# Side-chain choices in a minibinder for a GNAT acetyltransferase

The starting design is a 64-residue minibinder that lays its second helix across a largely nonpolar patch of its target, a GNAT family N-acetyltransferase from Actinomycetes. All structures and outcomes here are computed predictions, untested by experiment.

Target sequence: MTWKVTPVDIDSQAAQGELRAYYAELVSRYFDRPATPESVDAAMADEPSGDLAPPTGLFLLAEYGGTVGGCVGVRLIERAGQLEPHLRRGTEALREPQVAELTRLFVRPECRGSGGGAALLAAAEEAARVLGVHLLRMDTRKDLVEARALYTRHGYTEVPAFNEEPYADHWFAKHLA

Starting design: MKGYTYEEKYQFIKENEEAFAEFLREEYGAPDDISPEFVDEYMKFFAGVPRLLEAFLEFLRRRQ

Modelled complex:
């Protein structure tokens, strides 16, 4: 029994299905009641996922026993301080994006406890590394304690806030090889 | 490849898929057992970013 993680088109039916499940969980936890289809629609519209596709990002699905059980997105971010030629001192090389944001990390409740989160993190980290990313960051809500534990177990450290996302309460980062 | 569409650039890389996988292993640290699905995803990235496509074209020239 292993998890298989593969990239998918963000607009595919499979990807959209996992995104809906992810937002249904987030909405349900925020209000402590089942999400309605309308509330999930609103959440997805408020946080579009279209940039989780080449060349700005990628979206991964995880299968366990042939059933899709989770997802994660990687968004490429150009680092603050990427230099314009006129601002560049002559000795520093211009760099491709070195930072990525991990987002939409989700394992379906019925699939939890079998290593899906770790598999998704490993695949996201490998893909980011191949694309030249040196730092992987994310934020999370305080009510998602399982995600925080997962990040800590996998070598992420809590860092000062690097964004002003309205629902972010904790910020994590990991340096990639 | 200036003047080509994204789809044409992607198709060019796809027609050279084995060389592209070798390029990823040698220059970008991709694992030896990289899956075809991930190779295809990286082809989409390289087709969509002129700097990355040029890096692959240079790799092909060096191998001739």
């Amino acid at each position: 029994m292993t998890w298989k993680v593969t990239p998918v088109d963000i607009d595919s039916q499979a990807a959209q299905g996992e995104l809906r499940a992810y937002y249904a969980e987030l909405v349900s936890r925020y209000f402590d009641r089942p999400a309605t289809p309308e509330s999930v629609d609103a959440a997805m519209a408020d946080e579009p996922s279209g940039d989780l596709a080449p060349p700005t990002g990628l979206f991964l699905l995880a299968e366990y026993g042939g059933t899709v059980g989770g997802c994660v997105g990687v968004r490429l971010i150009e680092r603050a301080g990427q230099l314009e030629p006129h601002l560049r001192r002559g000795t520093e090389a211009l760099r491709e994006p070195q930072v990525a944001e991990l987002t939409r990390l989700f394992v379906r409740p019925e699939c939890r406890g079998s290593g899906g989160g770790a598999a998704l993190l490993a695949a996201a980290e490998e893909a980011a590394r191949v694309l030249g990313v040196h730092l992987l960051r994310m934020d999370t809500r305080k009510d998602l304690v399982e995600a925080r534990a997962l990040y800590t177990r996998h070598g992420y450290t809590e860092v000062p806030a690097f964004n002003e996302e309205p629902y972010a309460d904790h910020w994590f980062a990991k340096h990639l090889a | 490849m200036k003047g080509y569409t994204y789809e044409e650039k992607y198709q060019f890389i796809k027609e050279n898929e084995e060389a592209f996988a070798e390029f990823l292993r040698e220059e970008y640290g991709a694992p030896d057992d990289i899956s075809p699905e991930f190779v295809d995803e990286y082809m989409k990235f390289f087709a969509g970013v002129p700097r990355l496509l040029e890096a692959f074209l240079e790799f092909l020239r060096r191998r001739q």

Along that helix, Phe38 meets target Pro7 and Leu60, Tyr42 rests against a target helix, and Phe45 sits among target prolines and leucines. The binder's Tyr28, Ala30 and Pro31 also touch the target helix. Every substitution below is in the binder.

## Variant 1

Q: Is tyrosine in place of Phe45 a gain, a loss or neutral for binding?

A: A large predicted loss. Phe45 contacts target Pro54, Pro55, Gly57, Leu58, Leu76 and Leu131, whereas the tyrosine variant has no reliable bound arrangement. The added hydroxyl may lengthen the side chain beyond what this nonpolar site accepts.

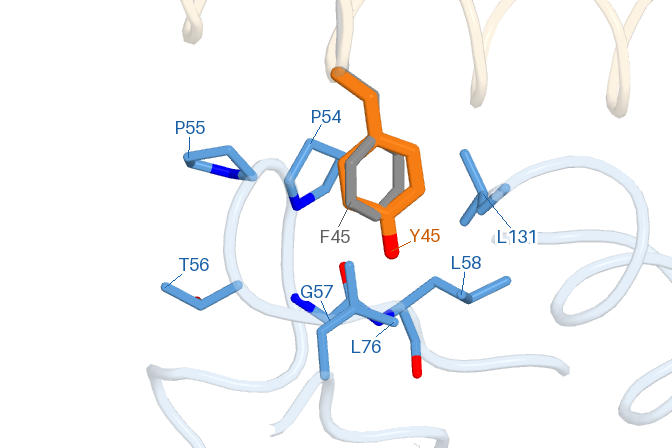
Tyrosine (orange) in place of Phe45 (gray), overlaid on the starting pose, with target residues including Pro54, Leu58 and Leu131 in blue. Each close-up shows one of several predicted models, with close polar atoms joined by dashes; the description keeps to bonds found in a majority of the models.

## Variant 2

Q: Does tryptophan in place of Phe45 make a better, worse or equivalent binder?

A: A far worse binder, by prediction. Phenylalanine's fit among the prolines and leucines again gives way to an uncertain placement. Both larger rings fare badly, which suggests limited room.

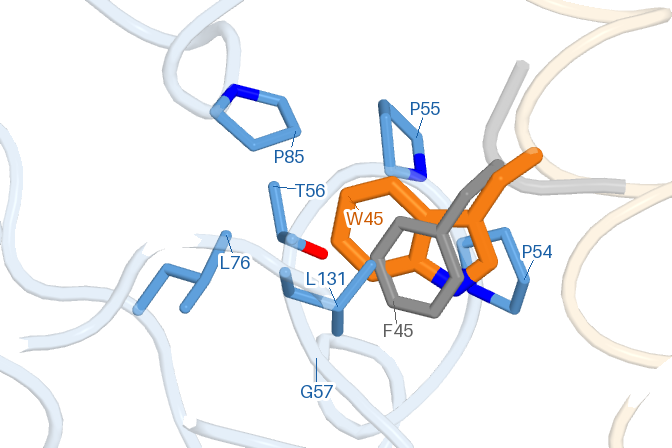
Tryptophan in place of Phe45, with target Pro54, Pro55, Leu76 and Leu131.

## Variant 3

Q: Relative to the starting design, does isoleucine in place of Ala30 give tighter or looser binding?

A: Much looser, as modelled. Ala30 touches target Val130 from a binder loop, and with isoleucine the binder cannot be placed with confidence. A bulky, branched side chain may be hard to fit there.

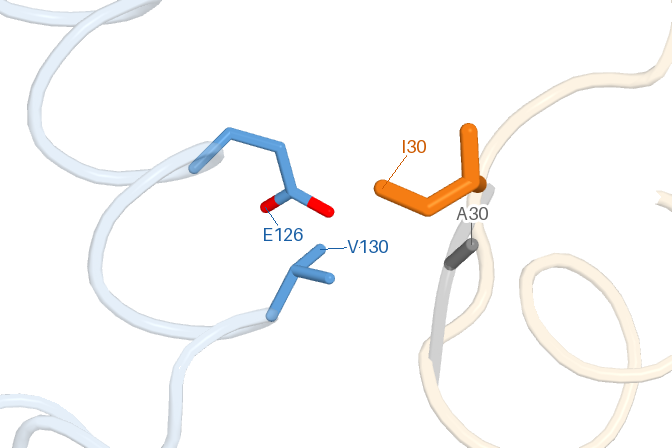
Isoleucine in place of Ala30, with target Glu126 and Val130.

## Variant 4

Q: Can you tell me whether methionine in place of Glu41 damages the interface?

A: It is instead predicted to benefit binding. Glu41, on the second helix, lies against target Pro7 and Pro54. Methionine keeps the first contact and trades the second for target Leu58. A flexible, uncharged chain probably suits these nonpolar neighbours better than a carboxylate, which prefers water. This variant becomes the current lead.

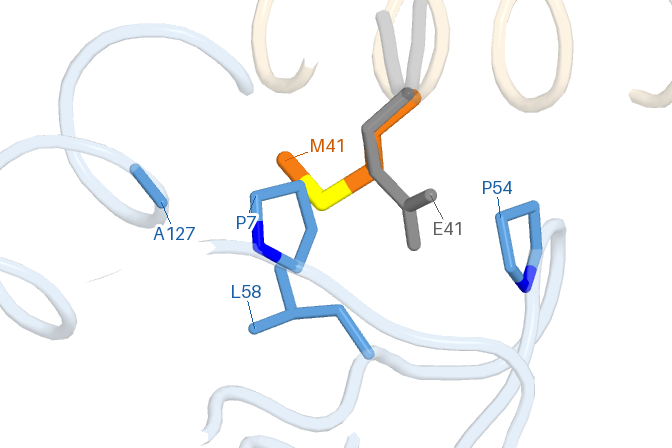
Methionine in place of Glu41, with target Pro7, Pro54 and Leu58.

## Variant 5

Q: In your view, is leucine in place of Tyr42 a gain or a loss?

A: Seemingly a large loss in predicted binding. Tyr42 covers target Ala127, Val130 and Leu131, while the leucine variant finds no convincing way to sit. Leucine is hydrophobic but may lack the ring's reach and flat face.

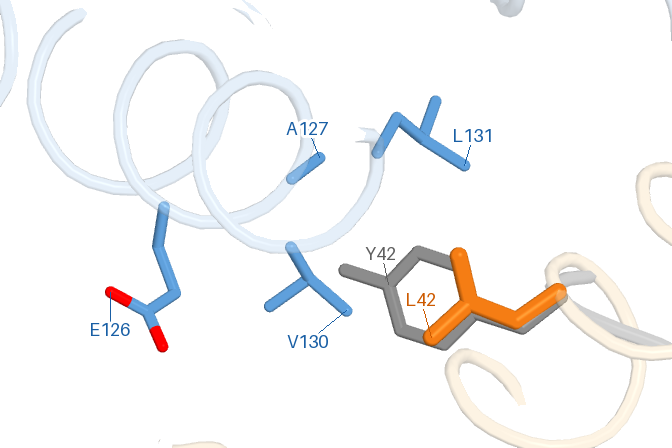
Leucine in place of Tyr42, with target Ala127, Val130 and Leu131.

## Variant 6

Q: Would tryptophan in place of Tyr42 be preferred over the current lead?

A: No, the lead is expected to bind far better. Tryptophan touches the same three target residues, but the binder shifts. Its Pro31 leaves target Glu126, Phe38 reaches target Thr6, and Arg51 hydrogen-bonds to the backbone of target Leu131. The larger ring may force a poorer overall fit despite the new contacts.

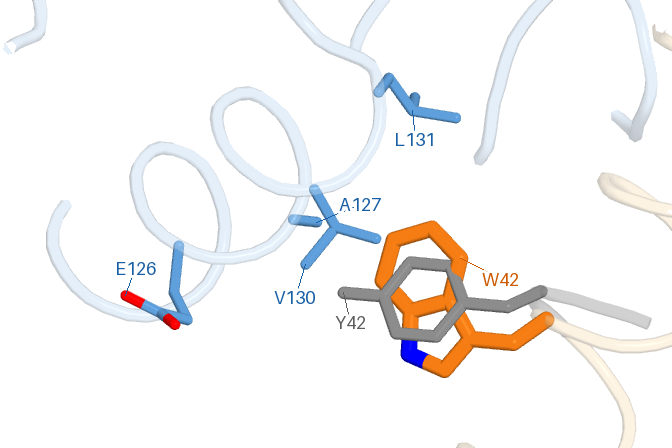
Tryptophan in place of Tyr42, with target Ala127, Val130 and Leu131.

## Variant 7

Q: How would you label valine in place of Phe45: gain, loss or neutral?

A: A predicted gain. Of phenylalanine's target partners, valine keeps only Pro54 and Leu131. The binder repositions, however, bringing its Tyr6 onto target Pro55, Leu24 onto target Val130 and Phe38 onto target Thr6. A smaller side chain plausibly lets the rest of the binder settle against the target, consistent with the trouble larger rings cause. Val45 joins Met41 in the current lead.

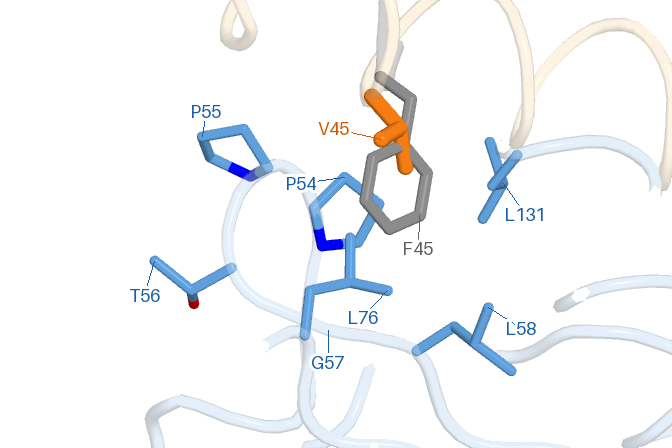
Valine in place of Phe45, with target Pro54, Pro55, Leu58 and Leu131.

## Variant 8

Q: How does arginine in place of Tyr28 rate: better, worse or equivalent?

A: A far better binder, as computed. In the lead, Tyr28 on the first helix leans on target Val130 and Gly132. Arginine still lies against Val130 and also hydrogen-bonds to its backbone, although binder Leu24 loses touch with that residue. Backbone carbonyls near a helix end are often free to accept hydrogen bonds, which may explain why a long, positive donor suits this spot. Arg28 is carried forward.

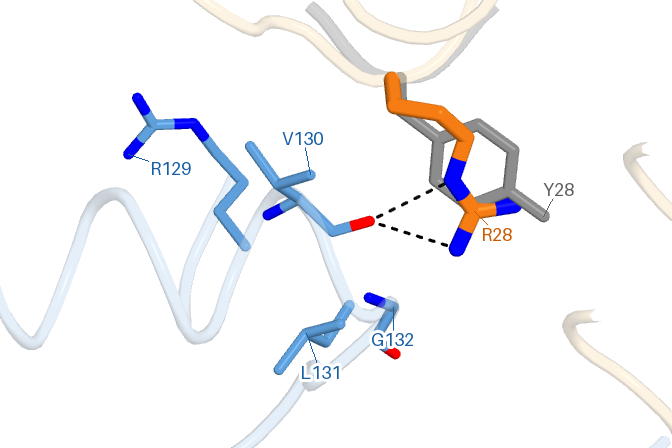
Arginine in place of Tyr28, with target Val130 and Gly132.

## Variant 9

Q: Compared with the current lead, is binding tighter or looser with threonine in place of Val45?

A: Neither; predicted affinity roughly matches. Threonine keeps target Leu131 and exchanges target Pro54 for Pro55. Binder Tyr6 loses target Pro55, and Phe38 loses target Val5. Threonine has nearly valine's shape, so size seems to matter more here than polarity. Valine stays.

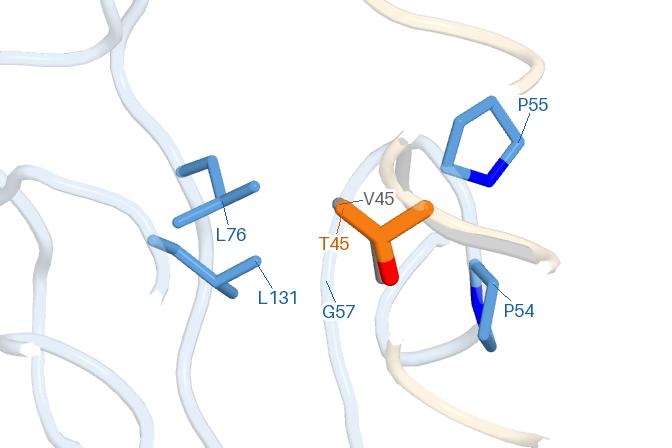
Threonine in place of Val45, with target Pro54, Pro55 and Leu131.

## Variant 10

Q: With Arg28 and Val45 now present, does leucine in place of Tyr42 damage the interface?

A: Yes, binding is expected to suffer. Leucine retains target Val130 and Leu131 but misses Ala127, and binder Phe38 loses target Val5. A new salt bridge from Arg28 to target Glu96 apparently cannot make up for the ring's broader coverage. Tyrosine remains.

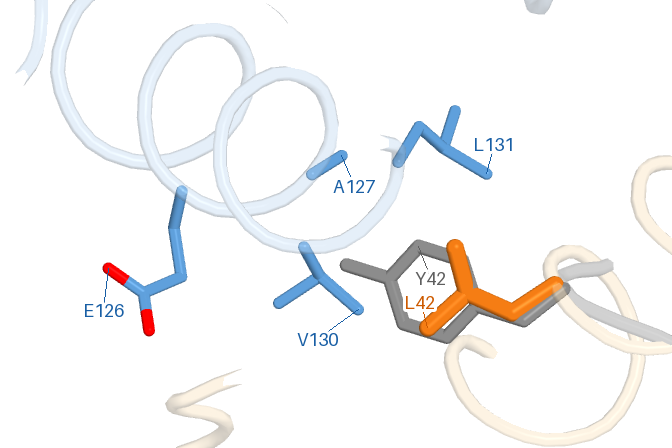
Leucine in place of Tyr42, with target Ala127, Val130 and Leu131.

## Variant 11

Q: Would you call isoleucine in place of Ala30 a gain or a loss in the current lead?

A: Seemingly a loss in modelled binding. Alanine only grazes target Val130. Isoleucine presses on both Val130 and Glu126 of the target, but binder Pro31 loses its own contact with Glu126. The extra bulk may unseat the loop, so alanine is kept.

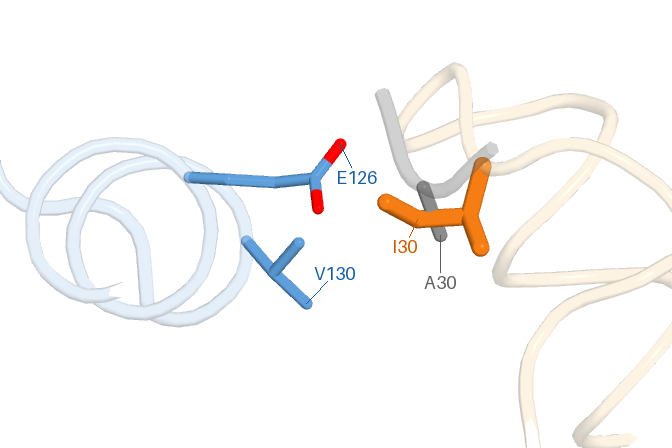
Isoleucine in place of Ala30, with target Glu126 and Val130.

## Variant 12

Q: Would threonine in place of Val49 be preferred for engaging the target?

A: No; neither version is predicted to bind appreciably better. Val49, in a binder loop, just brushes target Pro55, and threonine makes equally faint contact with target Pro55, Glu78 and Pro97. The position looks peripheral, and the lead is unchanged.

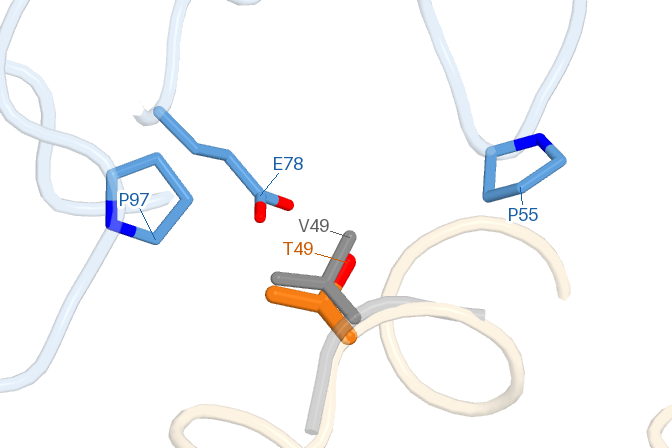
Threonine in place of Val49, with target Pro55, Glu78 and Pro97.

## Variant 13

Q: Does serine in place of Arg51 count as a gain, a loss or neutral?

A: Neutral, by prediction. Arg51, on the third helix, touches target Arg95 and Gln98 and hydrogen-bonds to the latter. Serine makes no lasting contact, and binder Phe38 loses target Val5. The contacts do not explain why this costs so little. The lead keeps arginine.

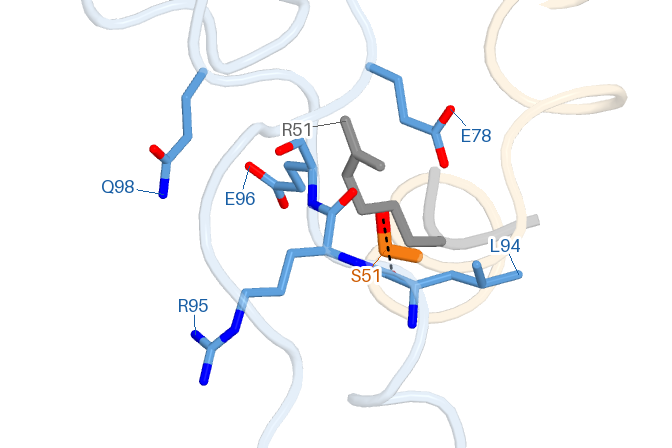
Serine in place of Arg51, with target Arg95 and Gln98.

## Variant 14

Q: Is the binder better, worse or equivalent with arginine in place of Lys44?

A: About equivalent, as computed. Either side chain extends from the second helix to rest on target Pro54. Both are long and positively charged, so they probably do the same job. Lysine stays.

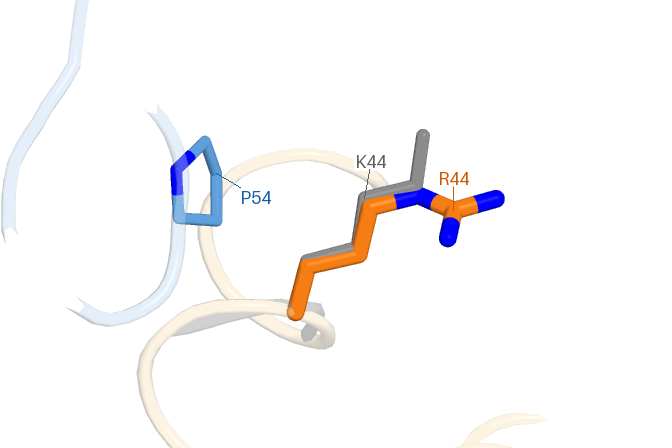
Arginine in place of Lys44, with target Pro54.

## Variant 15

Q: Relative to the current lead, does asparagine in place of Phe38 tighten or loosen binding?

A: It loosens predicted binding. Phe38 spans Val5, Thr6, Pro7 and Leu60 on the target's strands, whereas asparagine reaches only Pro7. Binder Glu37 also loses target Pro7, though Arg51 gains a hydrogen bond to the backbone of target Leu131. A small polar amide probably covers this surface poorly, and phenylalanine is retained.

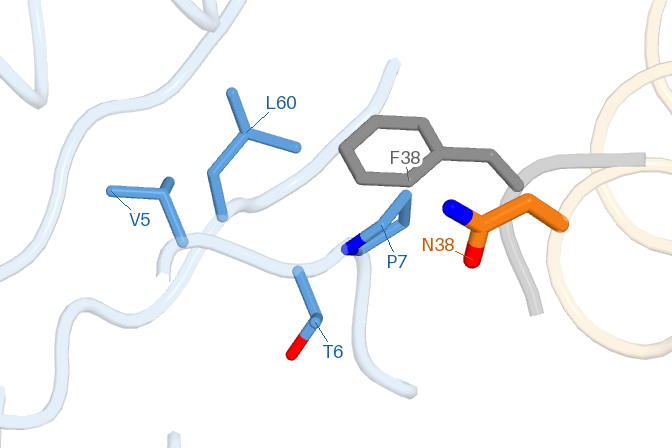
Asparagine in place of Phe38, with target Val5, Thr6, Pro7 and Leu60.

## What this target wants from a binder

The best design of the series is variant 8, with arginine in place of Tyr28, methionine in place of Glu41 and valine in place of Phe45. It is predicted to bind far better than the start, with a confidently modelled interface.

Final design: MKGYTYEEKYQFIKENEEAFAEFLREERGAPDDISPEFVDMYMKVFAGVPRLLEAFLEFLRRRQ

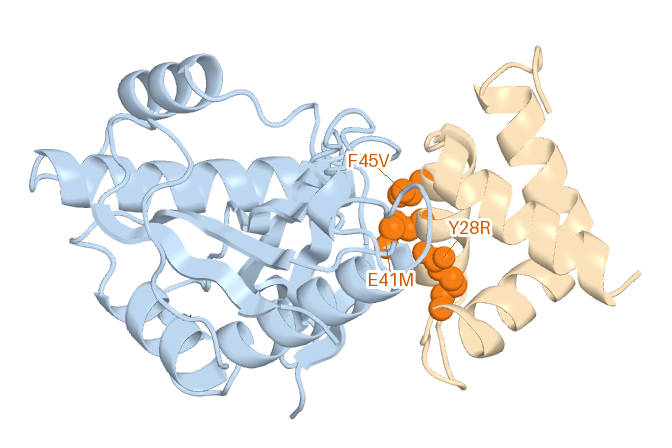
The whole final complex, with the target pale blue, the binder pale orange and the side chains that differ from the start as orange spheres.

The predictions favor a binder whose second helix carries a mostly nonpolar interface: phenylalanine at 38 over the target's strands, methionine at 41 against target Pro7 and Leu58, tyrosine at 42 on the target helix, and a compact valine or threonine at 45. Beside this patch, they strongly favor arginine at 28, which can hydrogen-bond to the backbone of target Val130. Binder positions 44, 49 and 51 tolerate the substitutions tried.

They disfavor aromatic bulk at binder position 45, glutamate at 41, isoleucine at 30, asparagine at 38, and either leucine or tryptophan at 42. A side chain that touches more of the target can still lower predicted affinity, so its size is best judged by how the whole binder sits.